A tryptophan in a loop, with a proline two residues along, gave this site its character: a patch of greasy rings with acidic side chains on either side. The target was an ABC-type sugar transport system substrate-binding protein from Sphingomonas, possibly just one domain of it, and the binder was a 118-residue nanobody. Every structure here was modelled, and every verdict on binding came from computation, not experiment.

Target sequence: MSRLSMRRTLIAMAATAALPALAAAAPGGETIYVHQYFSDDSYTEQVGRELDRCTQQGVQAGTLFGTWTPYVIDTPTAICRDGNKYPLE

Starting nanobody: QVQLQESGGGLVQPGGSLRLSCIASGRTFSLSRMGWFRQVPGKERTFVSGINLKLGRTYYVNSVKGRFTISRDRAKNTVYLQMNSLKPEDTAVYYCAAAESLGSAVYWGQGTQVTVSS

Computed backbone of the complex, before any changes:
């Protein structure tokens, strides 16, 4: 976990060129999803649902409402970075 | 494609324990979920326990919470169900299921019988 986005603004102003870990190492964020669980392989009757949580520790699973099944559709909803949600690109 | 092979079922007295295993083979890198379901003759298959392979979160039906534990061994592509304090109502065929990340395929094992009788 890191406050890199806020401290990175100050460091980025100081020109962080030549970092050995390329710029994509940490600050790109993680995609968070809505997970829908269906009763069968027709994917027509939803029986369960959960949303990922965006935390400062990263993406964590949210509360499951309803039933867990293997018939799942995962739909991206946002980018999670340092506990904040950002729009998909 | 993915194949699932279950093992570990058997006959046990009430209060006893069993550990079920489900080994996944084939194109397992695409799997996002694995779990256990059970079926009593004449009834529909019902959820027992699951695990999100990406986030590590585990899930249980209320009737097994505190008694059953799902876990995984990533190196062996295996998911386990440790079943403690078994009751006659846990008697069923237990099936392993696995699902891909984008909802494109679901795989089922052949089932393993668990019988709890006094």
């Amino acid at each position: 976990m890191s406050r890199l986005s806020m401290r990175r603004t100050l460091i980025a102003m100081a020109a962080t060129a030549a970092l050995p870990a390329l710029a994509a190492a940490a600050p790109g964020g993680e995609t968070i999803y809505v997970h829908q669980y269906f009763s069968d392989d027709s994917y027509t009757e939803q029986v369960g649902r959960e949303l990922d949580r965006c935390t400062q520790q990263g993406v964590q699973a949210g509360t499951l409402f309803g039933t867990w099944t293997p018939y799942v559709i995962d739909t991206p909803t946002a980018i999670c970075r340092d506990g904040n949600k950002y729009p998909l690109e | 494609q993915v194949q699932l092979q279950e093992s570990g079922g058997g006959l046990v007295q009430p209060g006893g324990s069993l550990r079920l295993s489900c080994i996944a083979s084939g194109r397992t890198f695409s799997l996002s979920r694995m779990g256990w379901f059970r079926q009593v003759p004449g009834k529909e298959r019902t959820f027992v326990s699951g695990i999100n392979l990406k986030l590590g979160r585990t899930y249980y039906v209320n009737s097994v919470k505190g008694r059953f534990t799902i876990s995984r061994d990533r190196a062996k592509n295996t998911v386990y169900l440790q079943m403690n304090s078994l009751k006659p109502e846990d008697t069923a065929v237990y099936y392993c299921a696995a699902a891909e990340s984008l909802g494109s395929a679901v795989y089922w094992g052949q089932g393993t019988q668990v019988t709890v009788s006094s």

Residues are numbered sequentially along each chain, not by an antibody scheme. In the starting model, the nanobody's framework residues Phe37 and Phe47 lay against the target's Trp68, while CDR3 and the framework's Trp108 gathered around the target's Pro70. Arg33 in CDR1 formed a salt bridge with the target's Asp74, and Arg57 in CDR2 formed one with its Glu50. A script chose replacements in the nanobody, and each design was compared with the baseline, meaning the best design so far, initially this one.

The first design changed Tyr59 to Pro in CDR2, and predicted affinity was far lower. The tyrosine had hydrogen-bonded to the target's Glu50 and packed against Glu50, Leu64 and Trp68. Proline, short and without a hydroxyl, kept only Trp68. A new backbone hydrogen bond between the nanobody's Gly103 and the target's Val72 evidently did not compensate.

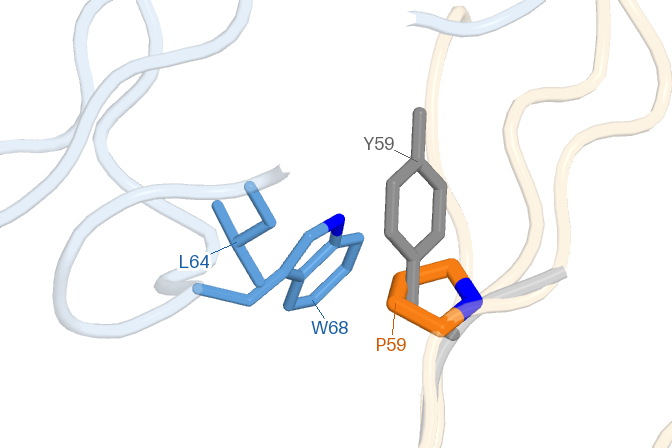
Tyr59 to Pro near the target's Leu64 and Trp68, with the old binder laid onto the new pose, the old side chain gray, the new one orange and target residues blue. Dashes in these pictures mark polar contacts in a single prediction; the text goes by what most predictions agree on, which may be fewer bonds.

Next came Arg33 to Asn, Ile51 to Leu, Leu55 to Phe and Val106 to Leu together, and the modelled interaction got much weaker. No reliable pose emerged. Arg33 had been well connected, pairing with the target's Asp74, hydrogen-bonding to His35 and lying against Trp68 and Val72. Asparagine has neither its charge nor its reach, making it a plausible culprit, but any of the four could have contributed.

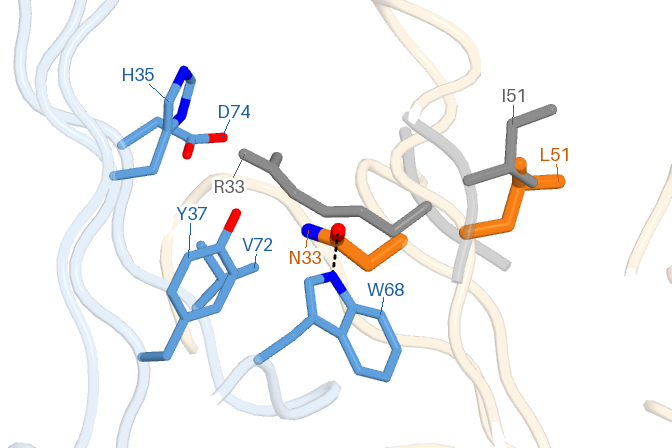
Arg33 to Asn and Ile51 to Leu, with the target's His35, Tyr37, Trp68, Val72 and Asp74.

With Ser104 to Leu in CDR3, predicted affinity was higher. The serine had made no consistent contact. Leucine settled against the target's Tyr43 and Ile73, and its backbone hydrogen-bonded to Tyr43. A larger nonpolar side chain probably suited these neighbours by covering greasy surface that serine left open. This design became the baseline.

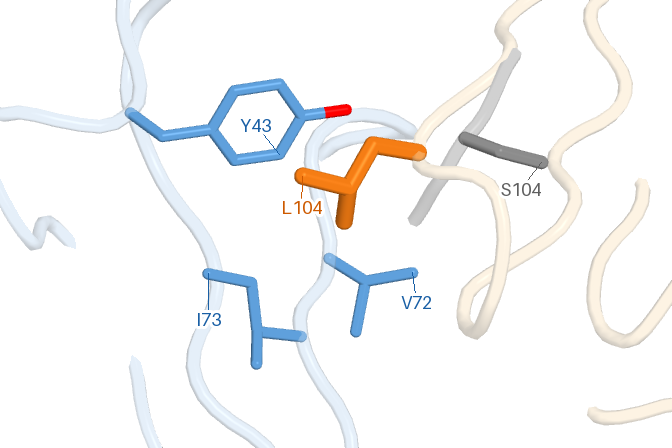
Ser104 to Leu beside the target's Tyr43, Val72 and Ile73.

Changing Val106 to Phe, also in CDR3, left predicted affinity far lower. Valine had rested on the target's Pro70 and Tyr71, whereas the phenylalanine design could not be placed with confidence. An aromatic ring often pairs well with such residues, but here there may have been room only for something compact.

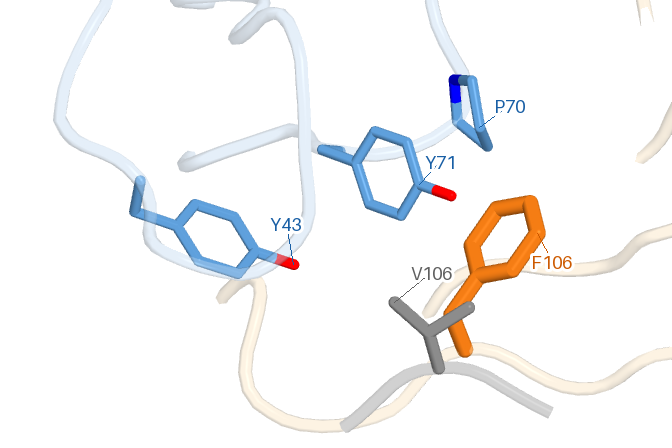
Val106 to Phe with the target's Tyr43, Pro70 and Tyr71.

Ser32 to Asp, in CDR1, made the modelled interaction much weaker. Serine had only grazed the target's Asp74, and aspartate put a negative charge close to that negative charge. The pose shifted, and the nanobody's Arg33 lost a hydrogen bond it made to the target's Tyr37 in the baseline, although Leu55 picked up the target's Gln60. Repulsion was the likely cause.

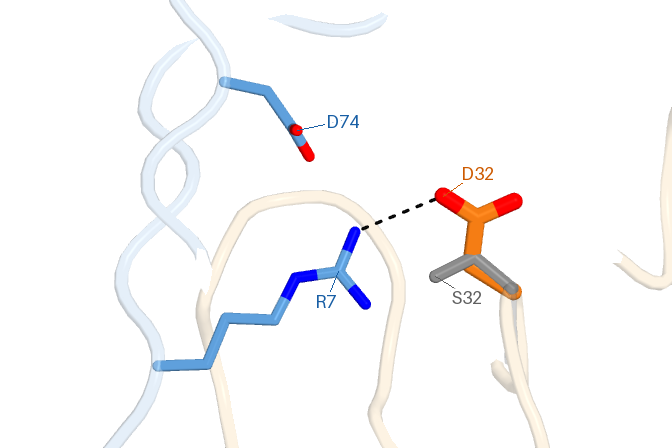
Ser32 to Asp with the target's Arg7 and Asp74, the old binder laid onto the new pose.

When Tyr59 to Phe was tried, predicted affinity was lower. The ring still packed against the target's Glu50, Leu64 and Trp68, but the hydrogen bond to Glu50 went with the hydroxyl. Since the penalty was milder than with proline, both the ring and its polar tip appeared to contribute.

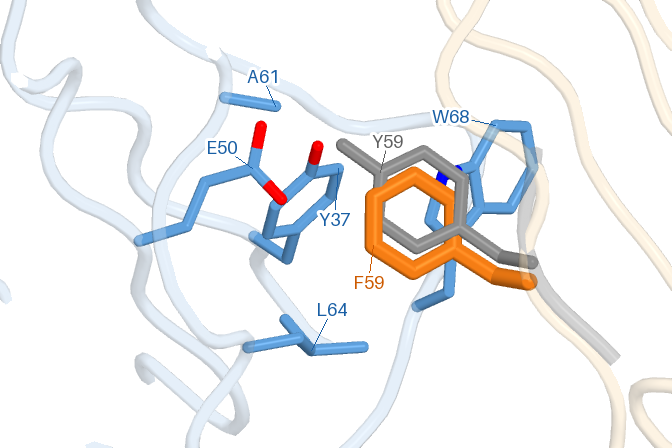
Tyr59 to Phe among the target's Tyr37, Glu50, Ala61, Leu64 and Trp68.

The modelled interaction got far weaker with Gly50 to Tyr in CDR2. Glycine had scarcely met the target's Trp68, while tyrosine packed on it and hydrogen-bonded to the target's Tyr37 and Glu50. Other contacts appeared too, but the nanobody's Tyr59 stopped packing on Glu50 and Trp68, and Leu104 lost the target's Ile73. The new ring seems to have crowded out better interactions than it supplied.

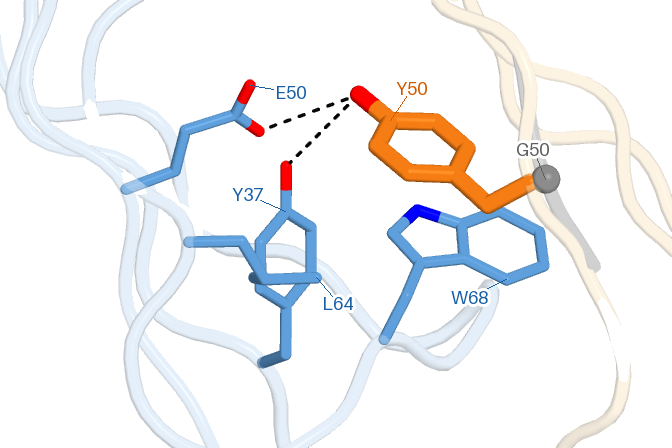
Gly50 to Tyr with the target's Tyr37, Glu50, Leu64 and Trp68, the old binder laid onto the new pose.

Leu104 to Val gave lower predicted affinity. Valine preserved both the backbone hydrogen bond and the packing with the target's Tyr43, but no longer touched Ile73. Being a carbon shorter, it probably could not span the two as leucine had in this loop.

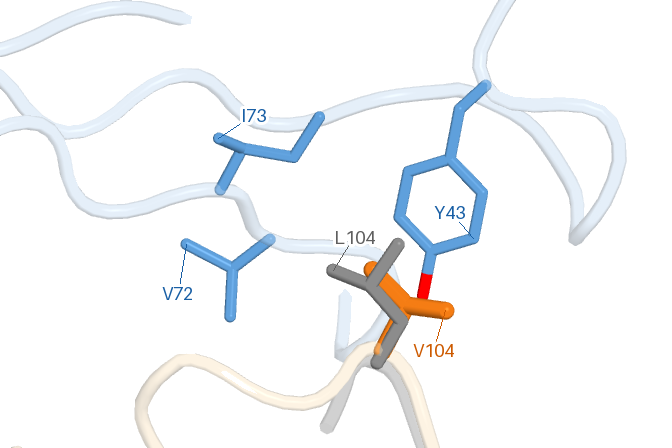
Leu104 to Val beside the target's Tyr43, Val72 and Ile73.

A design combining Arg33 to Lys, Gly35 to Ala, Ile51 to Thr and Tyr59 to Asn had far lower predicted affinity. Its pose was too uncertain to read. Lysine kept the charge but lacked the branched tip with which arginine had engaged the target's His35, Tyr37 and Asp74, and asparagine gave up Tyr59's ring. Gly35 and Ile51 had merely brushed the target's Trp68. The blame could not be divided among them.

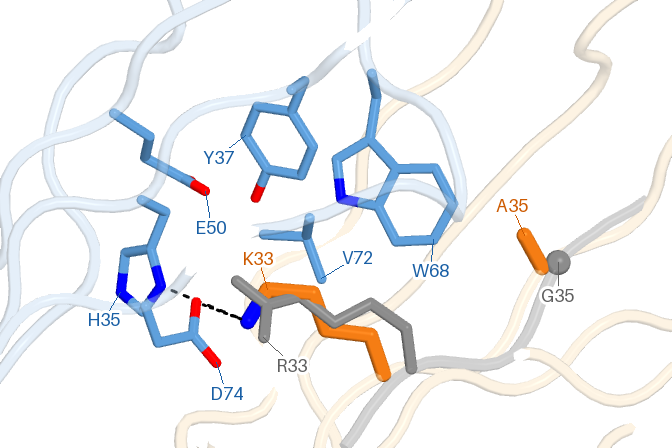
Arg33 to Lys and Gly35 to Ala, with the target's His35, Tyr37, Glu50, Trp68, Val72 and Asp74.

Ile51 to Val, Tyr59 to Trp, Ala97 to Gln and Ser101 to Gly, made together, weakened the modelled interaction greatly. Again there was no dependable pose. The replacements removed the hydroxyls with which Tyr59 and Ser101 had bonded to the target's Glu50 and Asp74, and added bulk where Ala97 had met its Pro70. Any of these might have mattered.

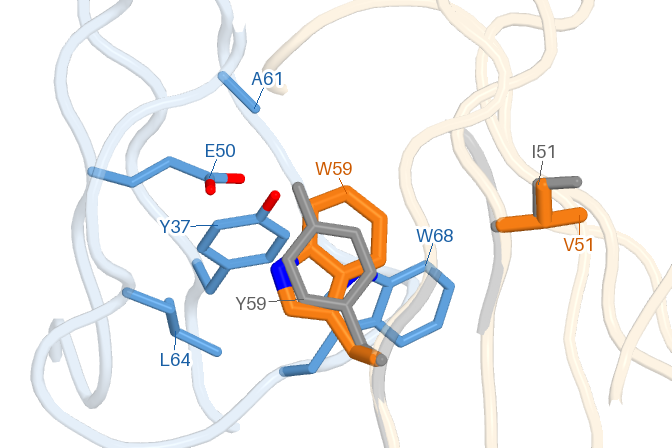
Tyr59 to Trp and Ile51 to Val, laid onto the earlier design's pose, with the target's Tyr37, Glu50, Ala61, Leu64 and Trp68.

After Arg57 to Gln in CDR2, predicted affinity was about the same. In this baseline, arginine packed on the target's Ala61 and hydrogen-bonded to the backbone of Gly62, without its earlier salt bridge. Glutamine kept only Ala61, and the pose shifted. The lost bond apparently counted for little, and the baseline stayed.

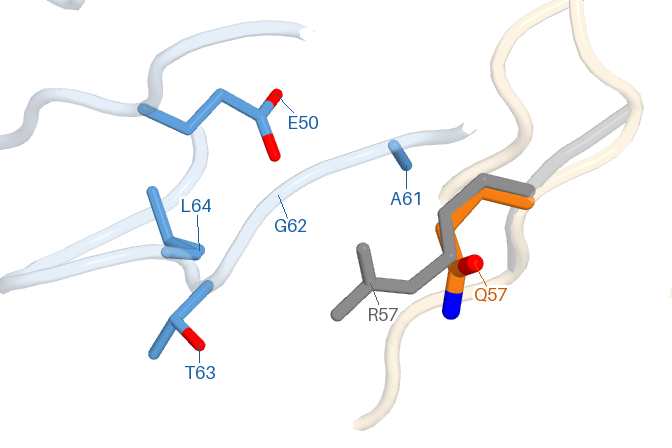
Arg57 to Gln near the target's Glu50, Ala61, Gly62, Thr63 and Leu64.

Nearby, Leu55 to Ser left the modelled interaction essentially unchanged. Leucine had leaned on the target's Val59 and Ala61, and serine made no lasting contact. That hydrophobic patch thus seemed dispensable, though dropping it brought no gain and the leucine was retained.

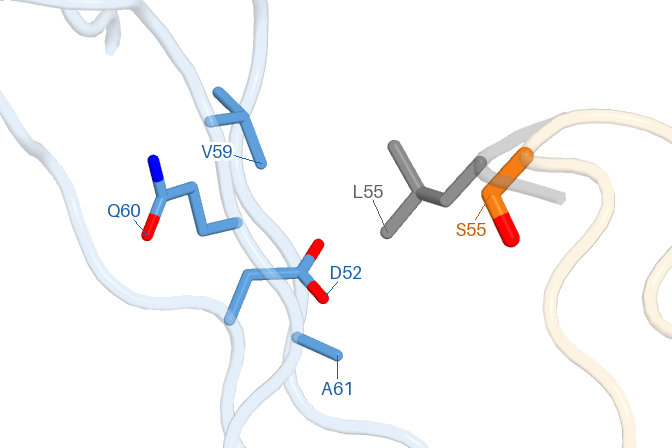
Leu55 to Ser near the target's Asp52, Val59, Gln60 and Ala61.

Ala99 to Ile, in CDR3, made the modelled interaction stronger. Both residues packed on the target's Pro70, and elsewhere the nanobody's Ala97 lost Pro70 while Leu104 lost the target's Ile73. The contacts alone did not explain the gain, though isoleucine may have covered the proline ring more fully. The replacement joined Leu104 in the new baseline.

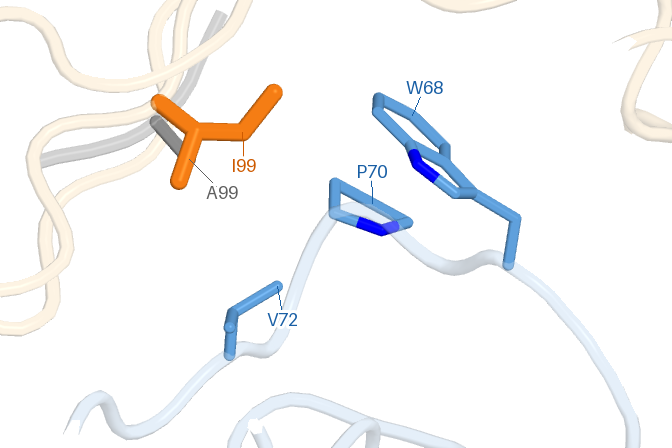
Ala99 to Ile with the target's Trp68, Pro70 and Val72.

Predicted affinity was much lower for Leu55 to Ile, Tyr59 to Met, Leu104 to Ala and Ala105 to Lys in combination. The pose shifted. Methionine held the target's Leu64 and Trp68 but lost Glu50, and Ile55 kept Ala61 but not Val59. Ala104 still packed on the target's Tyr43 and bonded to it through the backbone, while Lys105 hardly reached it. Losing Glu50 fitted the earlier results at position 59, but was not isolated here.

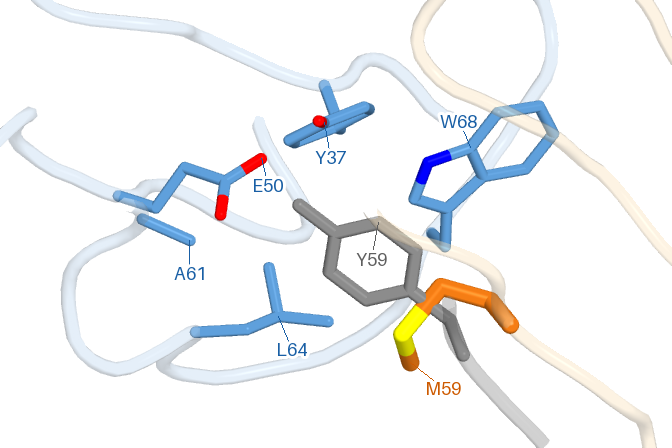
Tyr59 to Met among the target's Tyr37, Glu50, Ala61, Leu64 and Trp68.

For Ser32 to Thr, Arg57 to Lys, Gly103 to Leu and Leu104 to Pro together, predicted affinity was higher. Lys57 kept arginine's contacts and added a salt bridge to the target's Glu50, while Pro104 packed on both Tyr43 and Ile73. Thr32 only skimmed the target's Asp74, and Leu103 found no regular partner.

Elsewhere in CDR3, Ile99 gained the target's Val72, Ser101 made a backbone-to-backbone hydrogen bond with Asp74, and Leu102 packed against Asp74. Proline may have stiffened the loop in a useful shape, but no single replacement could take the credit. All four passed into the baseline.

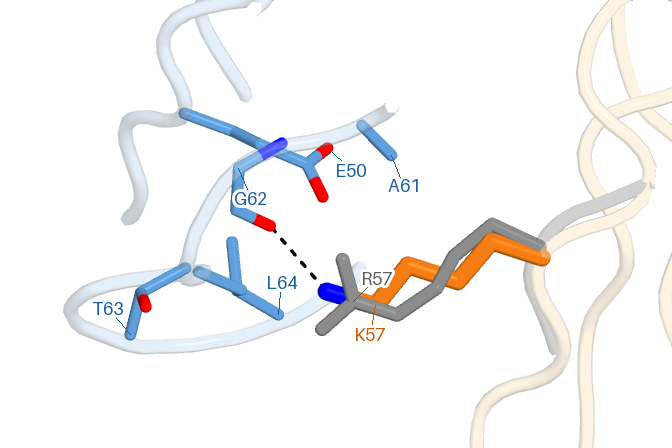
Arg57 to Lys near the target's Glu50, Ala61, Gly62, Thr63 and Leu64.

Leu102 to Gln, in CDR3, made no real difference to predicted affinity. Leucine's packing on the target's Tyr33 and Asp74 gave way to a hydrogen bond with Tyr33. It looked like an even trade, so the baseline kept leucine.

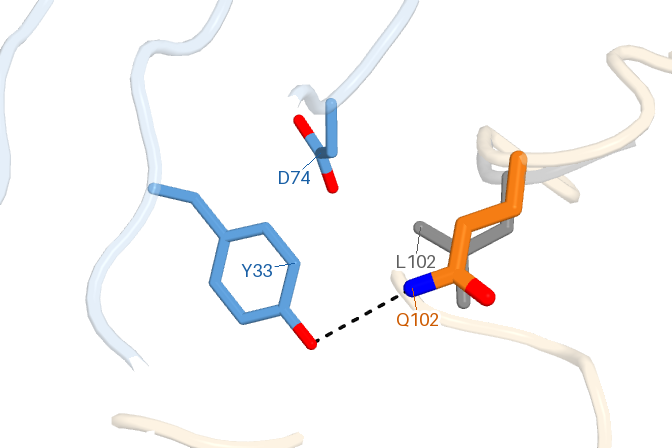
Leu102 to Gln beside the target's Tyr33 and Asp74.

With Ile51 to Pro, Leu55 to Phe, Tyr59 to Leu and Ala105 to Glu, the modelled interaction got far weaker. No trustworthy pose was found. Leucine could not supply Tyr59's hydrogen bond to the target's Glu50, and proline might have distorted the base of CDR2, but the individual effects remained unknown.

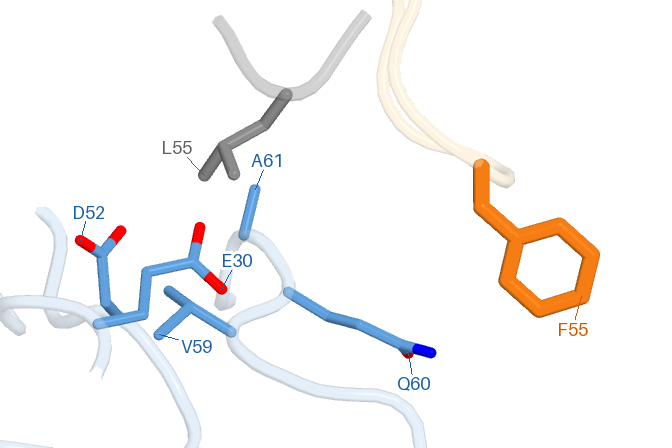
Leu55 to Phe, laid onto the earlier design's pose, with the target's Glu30, Asp52, Val59, Gln60 and Ala61.

The best design overall therefore carried Ser32 to Thr, Arg57 to Lys, Ala99 to Ile, Gly103 to Leu and Leu104 to Pro. Its predicted affinity was far higher than that of the starting nanobody, and its interface was modelled with confidence.

Final nanobody: QVQLQESGGGLVQPGGSLRLSCIASGRTFSLTRMGWFRQVPGKERTFVSGINLKLGKTYYVNSVKGRFTISRDRAKNTVYLQMNSLKPEDTAVYYCAAIESLLPAVYWGQGTQVTVSS

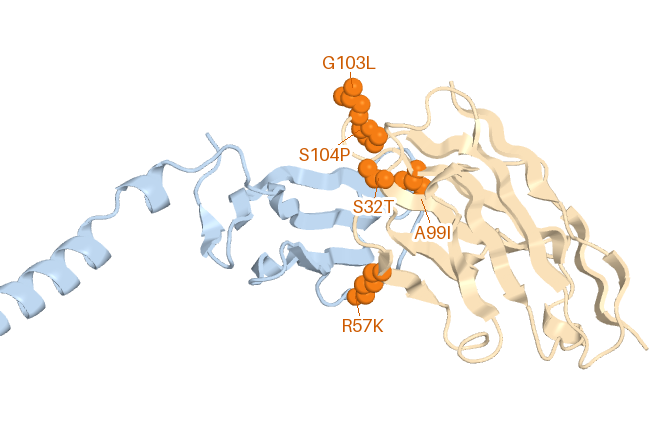
The final complex, with the target pale blue, the binder pale orange and side chains that differ from the start as orange spheres.

For this target, the predictions favored close nonpolar cover over Trp68 and Pro70, supplied by the nanobody's Phe37, Phe47, Ile99, compact Val106 and Trp108. At nanobody position 104 they favored a nonpolar residue able to meet the target's Tyr43 and ideally Ile73: leucine, or proline alongside its companion replacements. Position 59 did best as tyrosine, with its ring on the target's Leu64 and Trp68 and its hydroxyl on Glu50. Arg33 and Ser101 held the target's Asp74 in the best model, though neither was tested alone. Nanobody positions 55, 57 and 102 tolerated neutral polar replacements.

The predictions argued against a negative charge at nanobody position 32 beside the target's Asp74, against bulky rings at positions 50 and 106, and against giving up the tyrosine at position 59.